A minibinder for an AlpA family transcriptional regulator

The target, an AlpA family regulator from Alteromonadales (possibly just one domain of it): MTVRFIKIKDIVNTTSLSESNIYARMASGNFPKSIKLGPRTSVWVESEVQAWMEQQIPSRPQEEEV

The starting design, a 93-residue minibinder: GMTITVDKKDRVVIRARNKKGERMELIADSSTVRFDPNTLRGSAHFKVVPEGIDEDDAPIMPARFLFKGNKMFIRLEPDPKKGDDPVDVELTQ

Predicted starting complex, target first:
Amino acid sequence: MTVRFIKIKDIVNTTSLSESNIYARMASGNFPKSIKLGPRTSVWVESEVQAWMEQQIPSRPQEEEV
Amino acid sequence: GMTITVDKKDRVVIRARNKKGERMELIADSSTVRFDPNTLRGSAHFKVVPEGIDEDDAPIMPARFLFKGNKMFIRLEPDPKKGDDPVDVELTQ
């Protein structure tokens, strides 16, 4: 089990959202919190961002039991 | 709670908590702020500084806002030139 930190540029690349959009979503409480490692260094836990992305497929029908 | 101050650089600084209780700051040059005290609605170009983000890295975006009760409702426009959807934020004391 490993924890991987990623930066805002990684989030932009994987989500296709702008930095401004990500920060706005953080302000609204609808994006994972960052971890401040230093005055100019903020990171996110990759698995939390991945889970957030999965939650953004909200109306996708689930596979029905047949 | 929510505090609203004007600093020595003539910036309006709002400190508040979002709906998950996370602290944040909204910072605007006073020249961009418009506020109607009769409707409690306004607009500004806010630098949006969520908890854990350095103010110098924080983006500035257009916003419209409304004060109602002990809450502030804000519609942020994160990158209107790129067609980004607006983001609605609720802040409270």

The site centered on a target helix that presented S20, N21, Y23, A24, M26, A27 and S28. Beside it lay the G29 to K33 loop and a stretch of strands and loop carrying K36, R40, S42 and W44. Every structure and verdict here came from computation, and no affinity was measured. Each mutant was built on the working design, the best so far, and compared with it.

Mutant 1 combined N18R, P50R, G52R and P59A. Binder N18 had hydrogen-bonded to the backbone of target M26 and A27, and G52 to target S42. Both prolines had rested on target Y23. The predicted effect was strongly negative, and no reliable binding pose emerged. Three long arginines probably crowded spots suited to small residues.

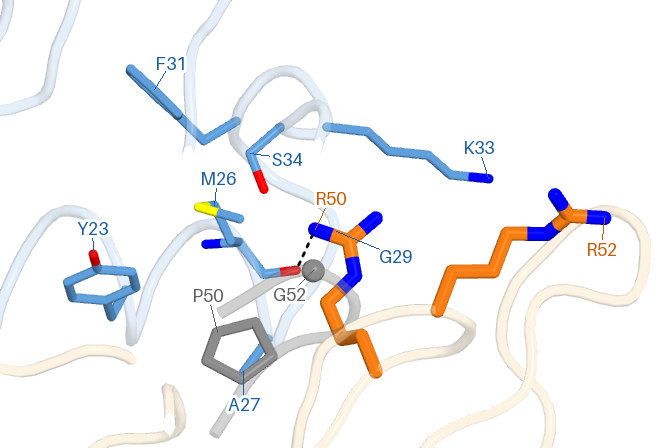
P50R and G52R near target Y23, M26 and K33, with old side chains gray, new ones orange and target residues blue. In every panel, a dashed line is a polar contact in that particular model; the discussion ignores those that don't recur across predictions.

Mutant 2 carried N18L, D54E, D56W and D57V. Besides N18's hydrogen bonds, this involved the salt bridges from D54 and D57 to target R40, which D56 only grazed. Predicted affinity was much lower. L18 lay against target A27, E54 paired with target K36, and binder K19 and K20 lost their hold on the target loop. Leucine's side chain cannot hydrogen-bond, which may have loosened that edge.

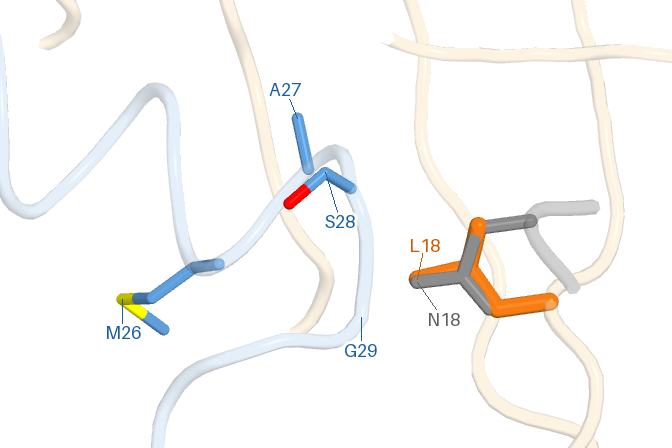
N18L beside target M26, A27, S28 and G29.

Mutant 3 brought K20H, P50V, D57W and P78H. K20 had bonded to the backbone of target G29, P50 had touched target Y23 and M26, D57 target R40, and P78 target S20 and N21. The set was predicted to be severely damaging, leaving no dependable complex. Replacing two rigid prolines may have distorted the binding face.

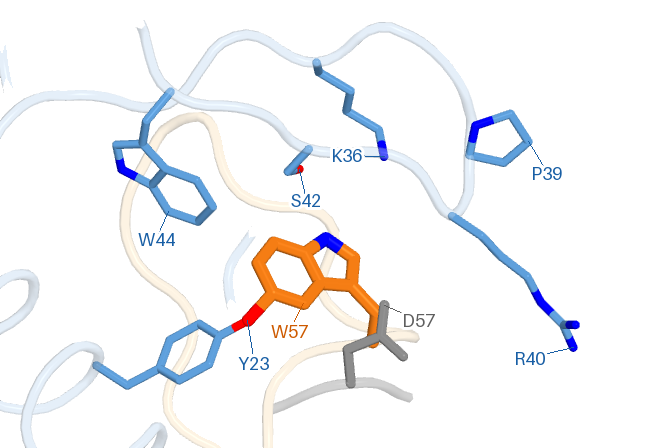
D57W with target Y23, R40 and W44.

In mutant 4, the substitutions were K19R, K20R, E51I and D57R. The lysines had hydrogen-bonded to target N30 and G29, E51 had made little contact, and D57 had paired with target R40. It was expected to be a weaker binder. R19 and R20 added bonds to the target backbone, but the salt bridge at 57 vanished and P50 slipped off target Y23. Placing a positive charge near target R40 plausibly outweighed the gains.

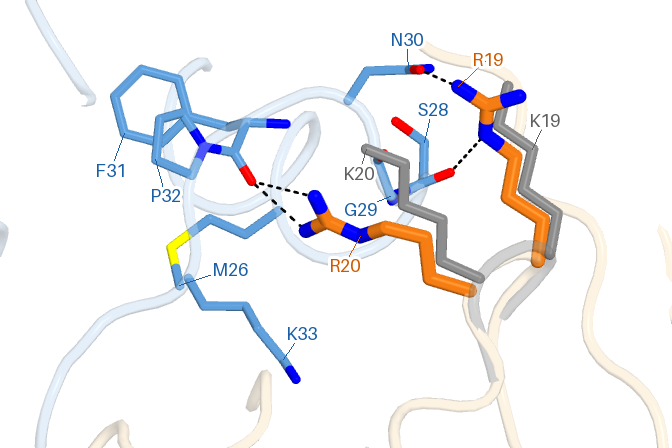
K20R and K19R along target G29, N30 and F31.

Mutant 5 introduced P50D, I53D, P78A and V89I. P50 and I53 had covered target Y23 and M26, with I53 also reaching target W44. P78 had met target S20 and N21, and V89 target A27 and S28. Predicted affinity fell sharply, and the pose became uncertain. Burying aspartates against a hydrophobic patch would strip away their water with little in return.

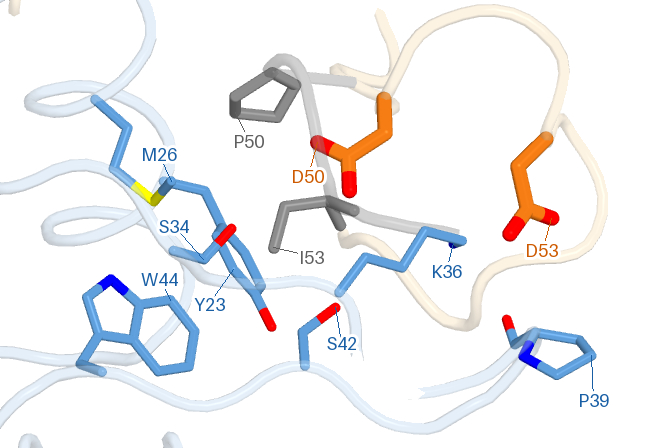
I53D and P50D, overlaid on the earlier design's pose, near target Y23, M26 and W44.

Mutant 6 made S43T, K71R, F73L and E90V, at positions without lasting target contact. These were predicted to be tolerated, with no clear change. The new residues also stayed off the target, and although binder K19 settled against target G29, the starting design was kept.

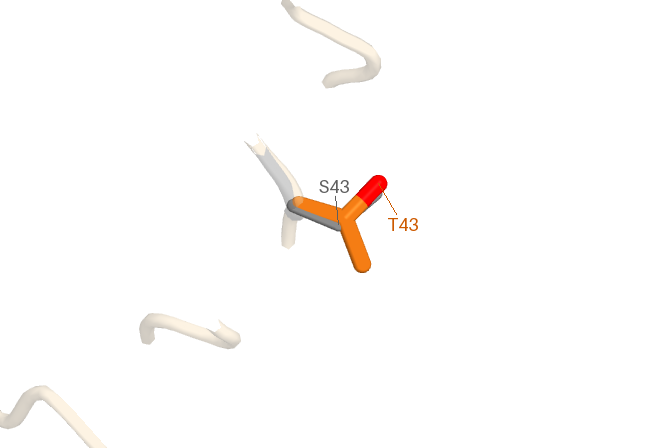
S43T, with no target residue close enough to draw.

Mutant 7 combined N18D, K19H, E51D and D57E. N18 had bonded to the target helix's backbone, K19 to target N30 and D57 to target R40, while E51 had only brushed the surface. The predicted effect was negative. D51 gained a salt bridge to target K33, but D18 lost its hydrogen bonds and E57 its charge pair. Aspartate cannot donate to backbone carbonyls as asparagine can, a possible reason for the drop.

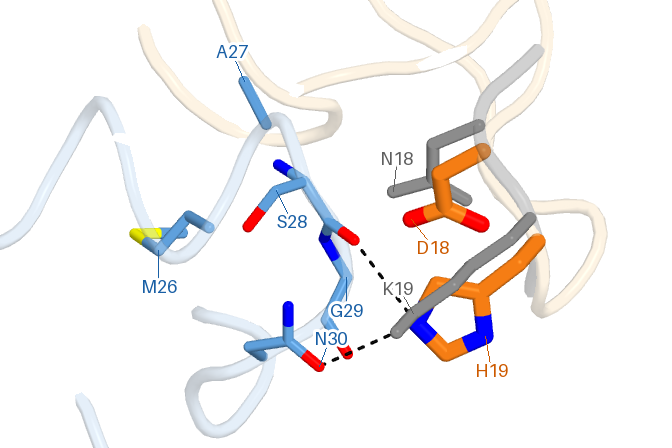
N18D and K19H beside target M26, A27, G29 and N30.

V48L, P50L, D57V and L76Y made up mutant 8. V48 had skimmed target Y23 and A27, P50 had sat on target Y23 and M26, D57 had paired with target R40, and L76 had covered target A24. A far weaker binder was expected, with no trustworthy pose. Greater bulk may have held the binder off the helix, even though the new residues were largely hydrophobic.

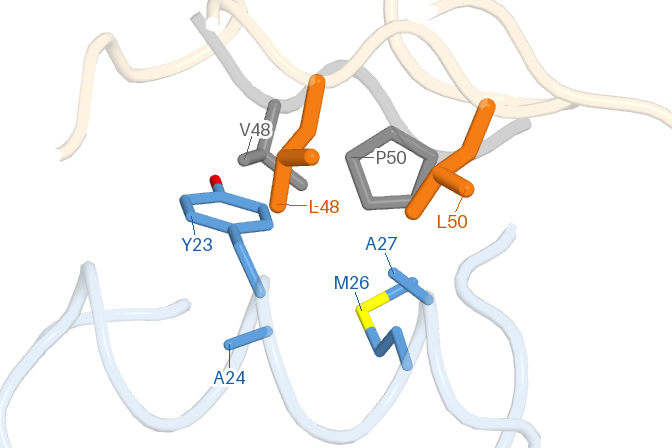
P50L and V48L facing target Y23, A24, M26 and A27.

Mutant 9 carried I60T, R64K, L66V and E77Y, replacing residues that had no persistent contact with the target. Predicted affinity was higher, and this became the working design. The replacements made no steady contacts either, so direct interactions did not explain the gain. Positions 60 and 77 neighbored the binder's contact residues P59, M61, L76 and P78, and might have helped position them.

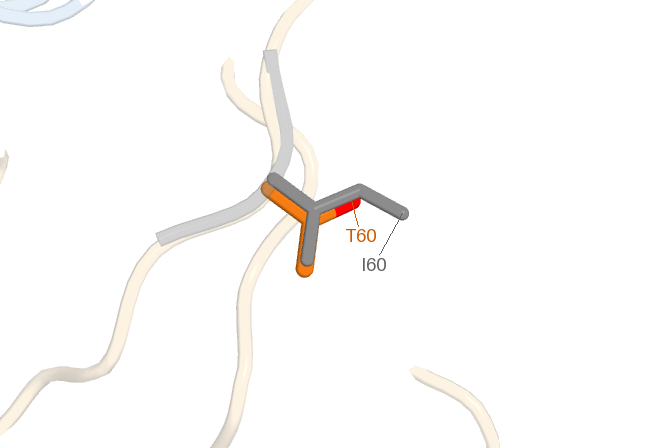
I60T, with no target residue within drawing range.

Mutant 10 tried K19Y, E51I, D57N and D88V. K19 had touched target G29 and N30, D57 had paired with target R40, and E51 and D88 had been marginal contacts. The predicted effect was neutral, and the working design stayed. Y19 kept the bond to target N30 and reached target S28, while N57 gave up the salt bridge. That bridge therefore looked dispensable, at least in this combination.

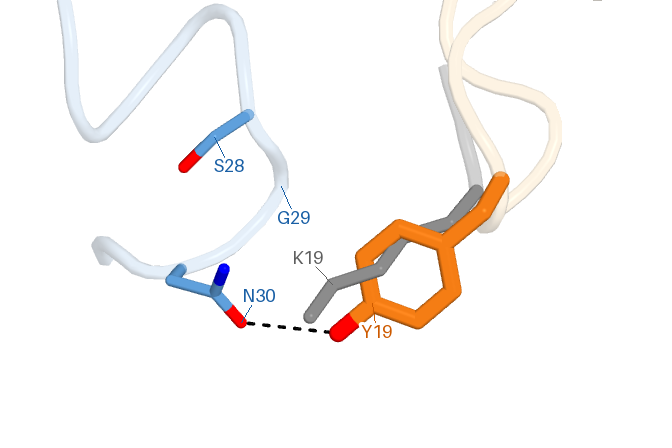
K19Y next to target S28, G29 and N30.

Mutant 11 contained N18E, P50V, D79N and D88Y. N18 and P50 had held the target helix, whereas D79 and D88 had only grazed target S18 and S28, respectively. It was predicted to be highly damaging, and no convincing pose was found. Losing the amide at 18 or the proline at 50 seemed likelier causes than the peripheral changes.

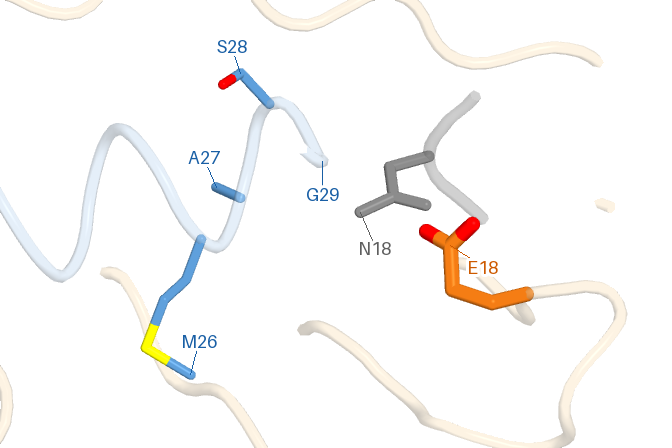
N18E, overlaid on the earlier design's pose, beside target M26, A27 and S28.

Mutant 12 joined I53D, P59V, M61Q and L91I. I53 had occupied the target's Y23, M26 and W44 patch, P59 and M61 had lain over target S20 and its helical neighbors, and L91 had made no steady contact. The predicted effect was heavily negative, with the binder's placement unresolved. Making positions 53 and 61 polar probably undermined the hydrophobic center of the interface.

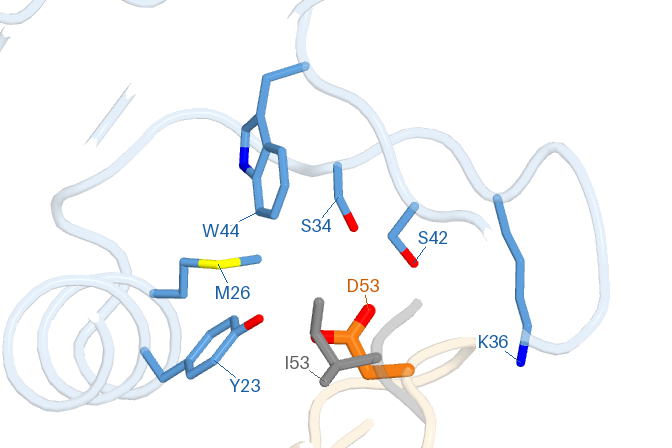
I53D, overlaid on the earlier design's pose, among target Y23, M26 and W44.

Mutant 13 used V48W, L76I, P78Q and V89L. All four old residues had faced the target helix, V48 only lightly, with L76 and P78 on target A24 and V89 on target A27 and S28. Predicted affinity was far lower, and no firm pose remained. The target's small side chains presumably brought the two proteins too close for a tryptophan or for reshaped packing.

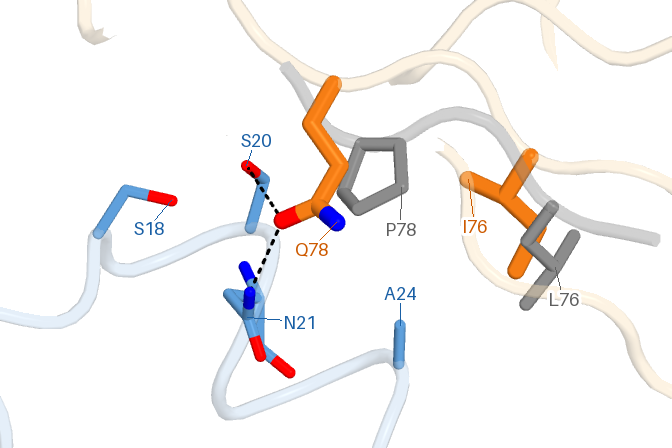
P78Q and L76I near target S20, N21 and A24.

Mutant 14 carried K19R, K20R, E22R and E51Q. The lysines had held target G29 and N30, E22 had leaned on target K33, and E51 had hardly touched the target. The substitutions were predicted to be tolerated without benefit, and were not kept. R19 lost contact, R20 retained target G29, and R22 bonded to the backbone of target F31. Together with mutant 10, this pointed to D57R as the likeliest problem in mutant 4, though the backgrounds differed.

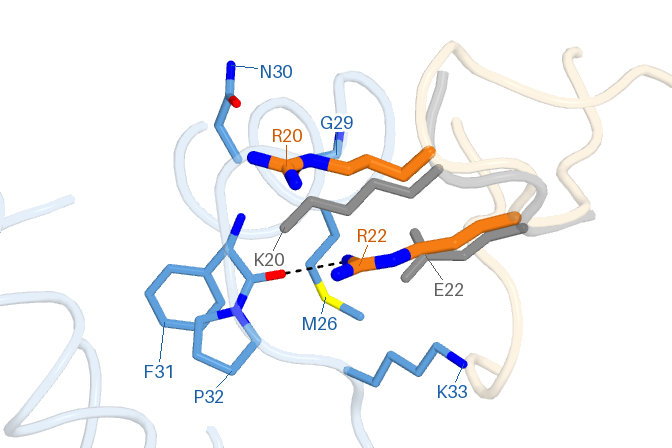
E22R and K20R along target G29, F31 and K33.

Mutant 15 brought P50Y, D54V, P78D and V89S. P50, P78 and V89 had all lain against the target helix, and D54 had formed a salt bridge with target R40. It was expected to be a much weaker binder and yielded no credible pose. With packing and a charge pair altered together, no single cause could be assigned.

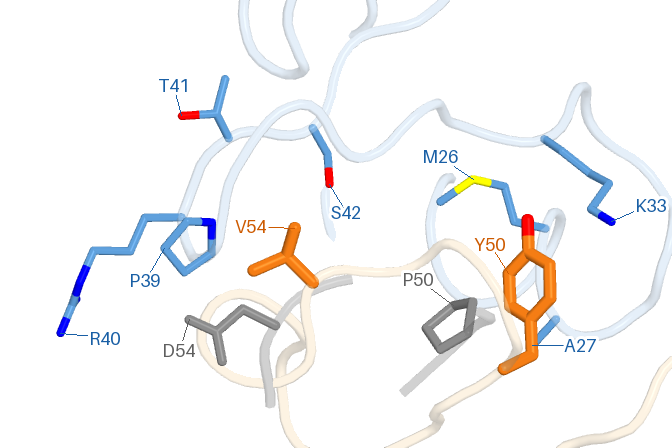
D54V and P50Y with target M26, A27 and R40.

Mutant 16 combined D29P, A44P, M72L and D88N. Of the old residues, only D88 had reached the target, faintly, at S28. The set was predicted to be advantageous and became the working design. N88 remained a faint contact, and the other three stayed away. Binder N18 lost its bond to target A27 but nestled against target S28 and G29, while K20 switched its backbone bond from target G29 to F31. The prolines may have stiffened the binder, but the contacts alone did not account for the gain.

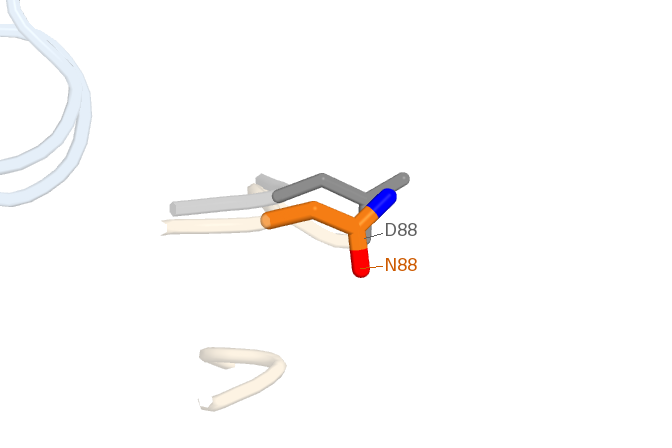
D88N, with no target residue near enough to show.

Mutant 17 made K19Y, P50E, D57S and D84E. K19 had touched target G29 and N30, P50 target Y23 and M26, and D57 target R40, while D84 had brushed target N21. Predicted affinity was much lower. E84 gained hydrogen bonds to target S18 and Y19 kept target N30, but E50 lost target Y23 and S57 disengaged. P50E was the leading suspect, since mutant 10 had tolerated both K19Y and loss of the bridge at 57.

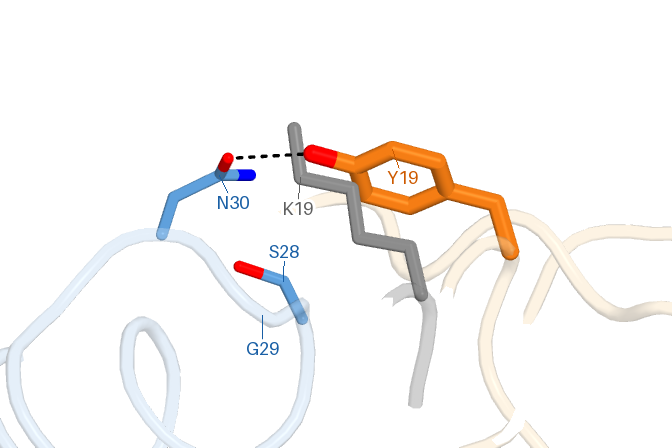
K19Y beside target S28, G29 and N30.

The best design overall was mutant 16, which also carried the substitutions of mutant 9: GMTITVDKKDRVVIRARNKKGERMELIAPSSTVRFDPNTLRGSPHFKVVPEGIDEDDAPTMPAKFVFKGNKLFIRLYPDPKKGDDPVNVELTQ

It had a confidently modelled interface and was expected to be a far stronger binder than the start, although none of its substitutions made substantial contact with the target.

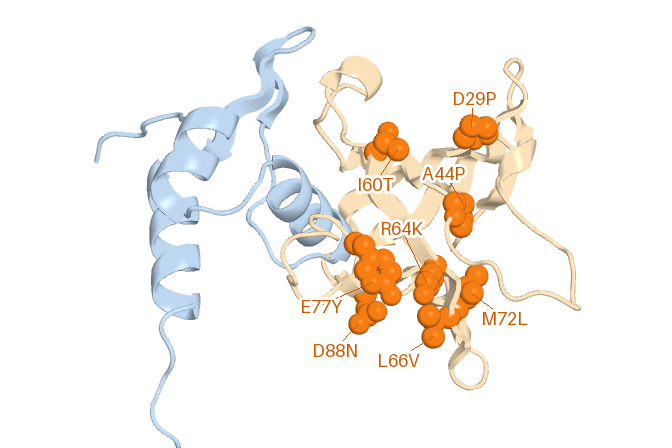
The final complex, with the target pale blue, the binder pale orange and side chains that differ from the start as orange spheres.

The predictions favored a snug, nonpolar face against the target helix: binder P50 and I53 over target Y23 and M26, with I53 reaching target W44, and P59, M61, L76, P78 and V89 along the helix's exposed side. Every mutant that replaced P50, I53 or P78 fared much worse, though always with other substitutions present. Added bulk or charge on this face looked best avoided.

Around the rim, the predictions favored a hydrogen-bond-donating asparagine at binder position 18, glycine at 52 for its backbone bond to target S42, and aspartate at 54 near target K36 and R40. Position 57 accepted aspartate or asparagine, while a positive charge there looked unfavorable. Positions 19, 20, 22 and 51 were more forgiving, but extra hydrogen bonds did not by themselves raise predicted affinity. The computed gains came from preserving the contact residues and changing the scaffold around them.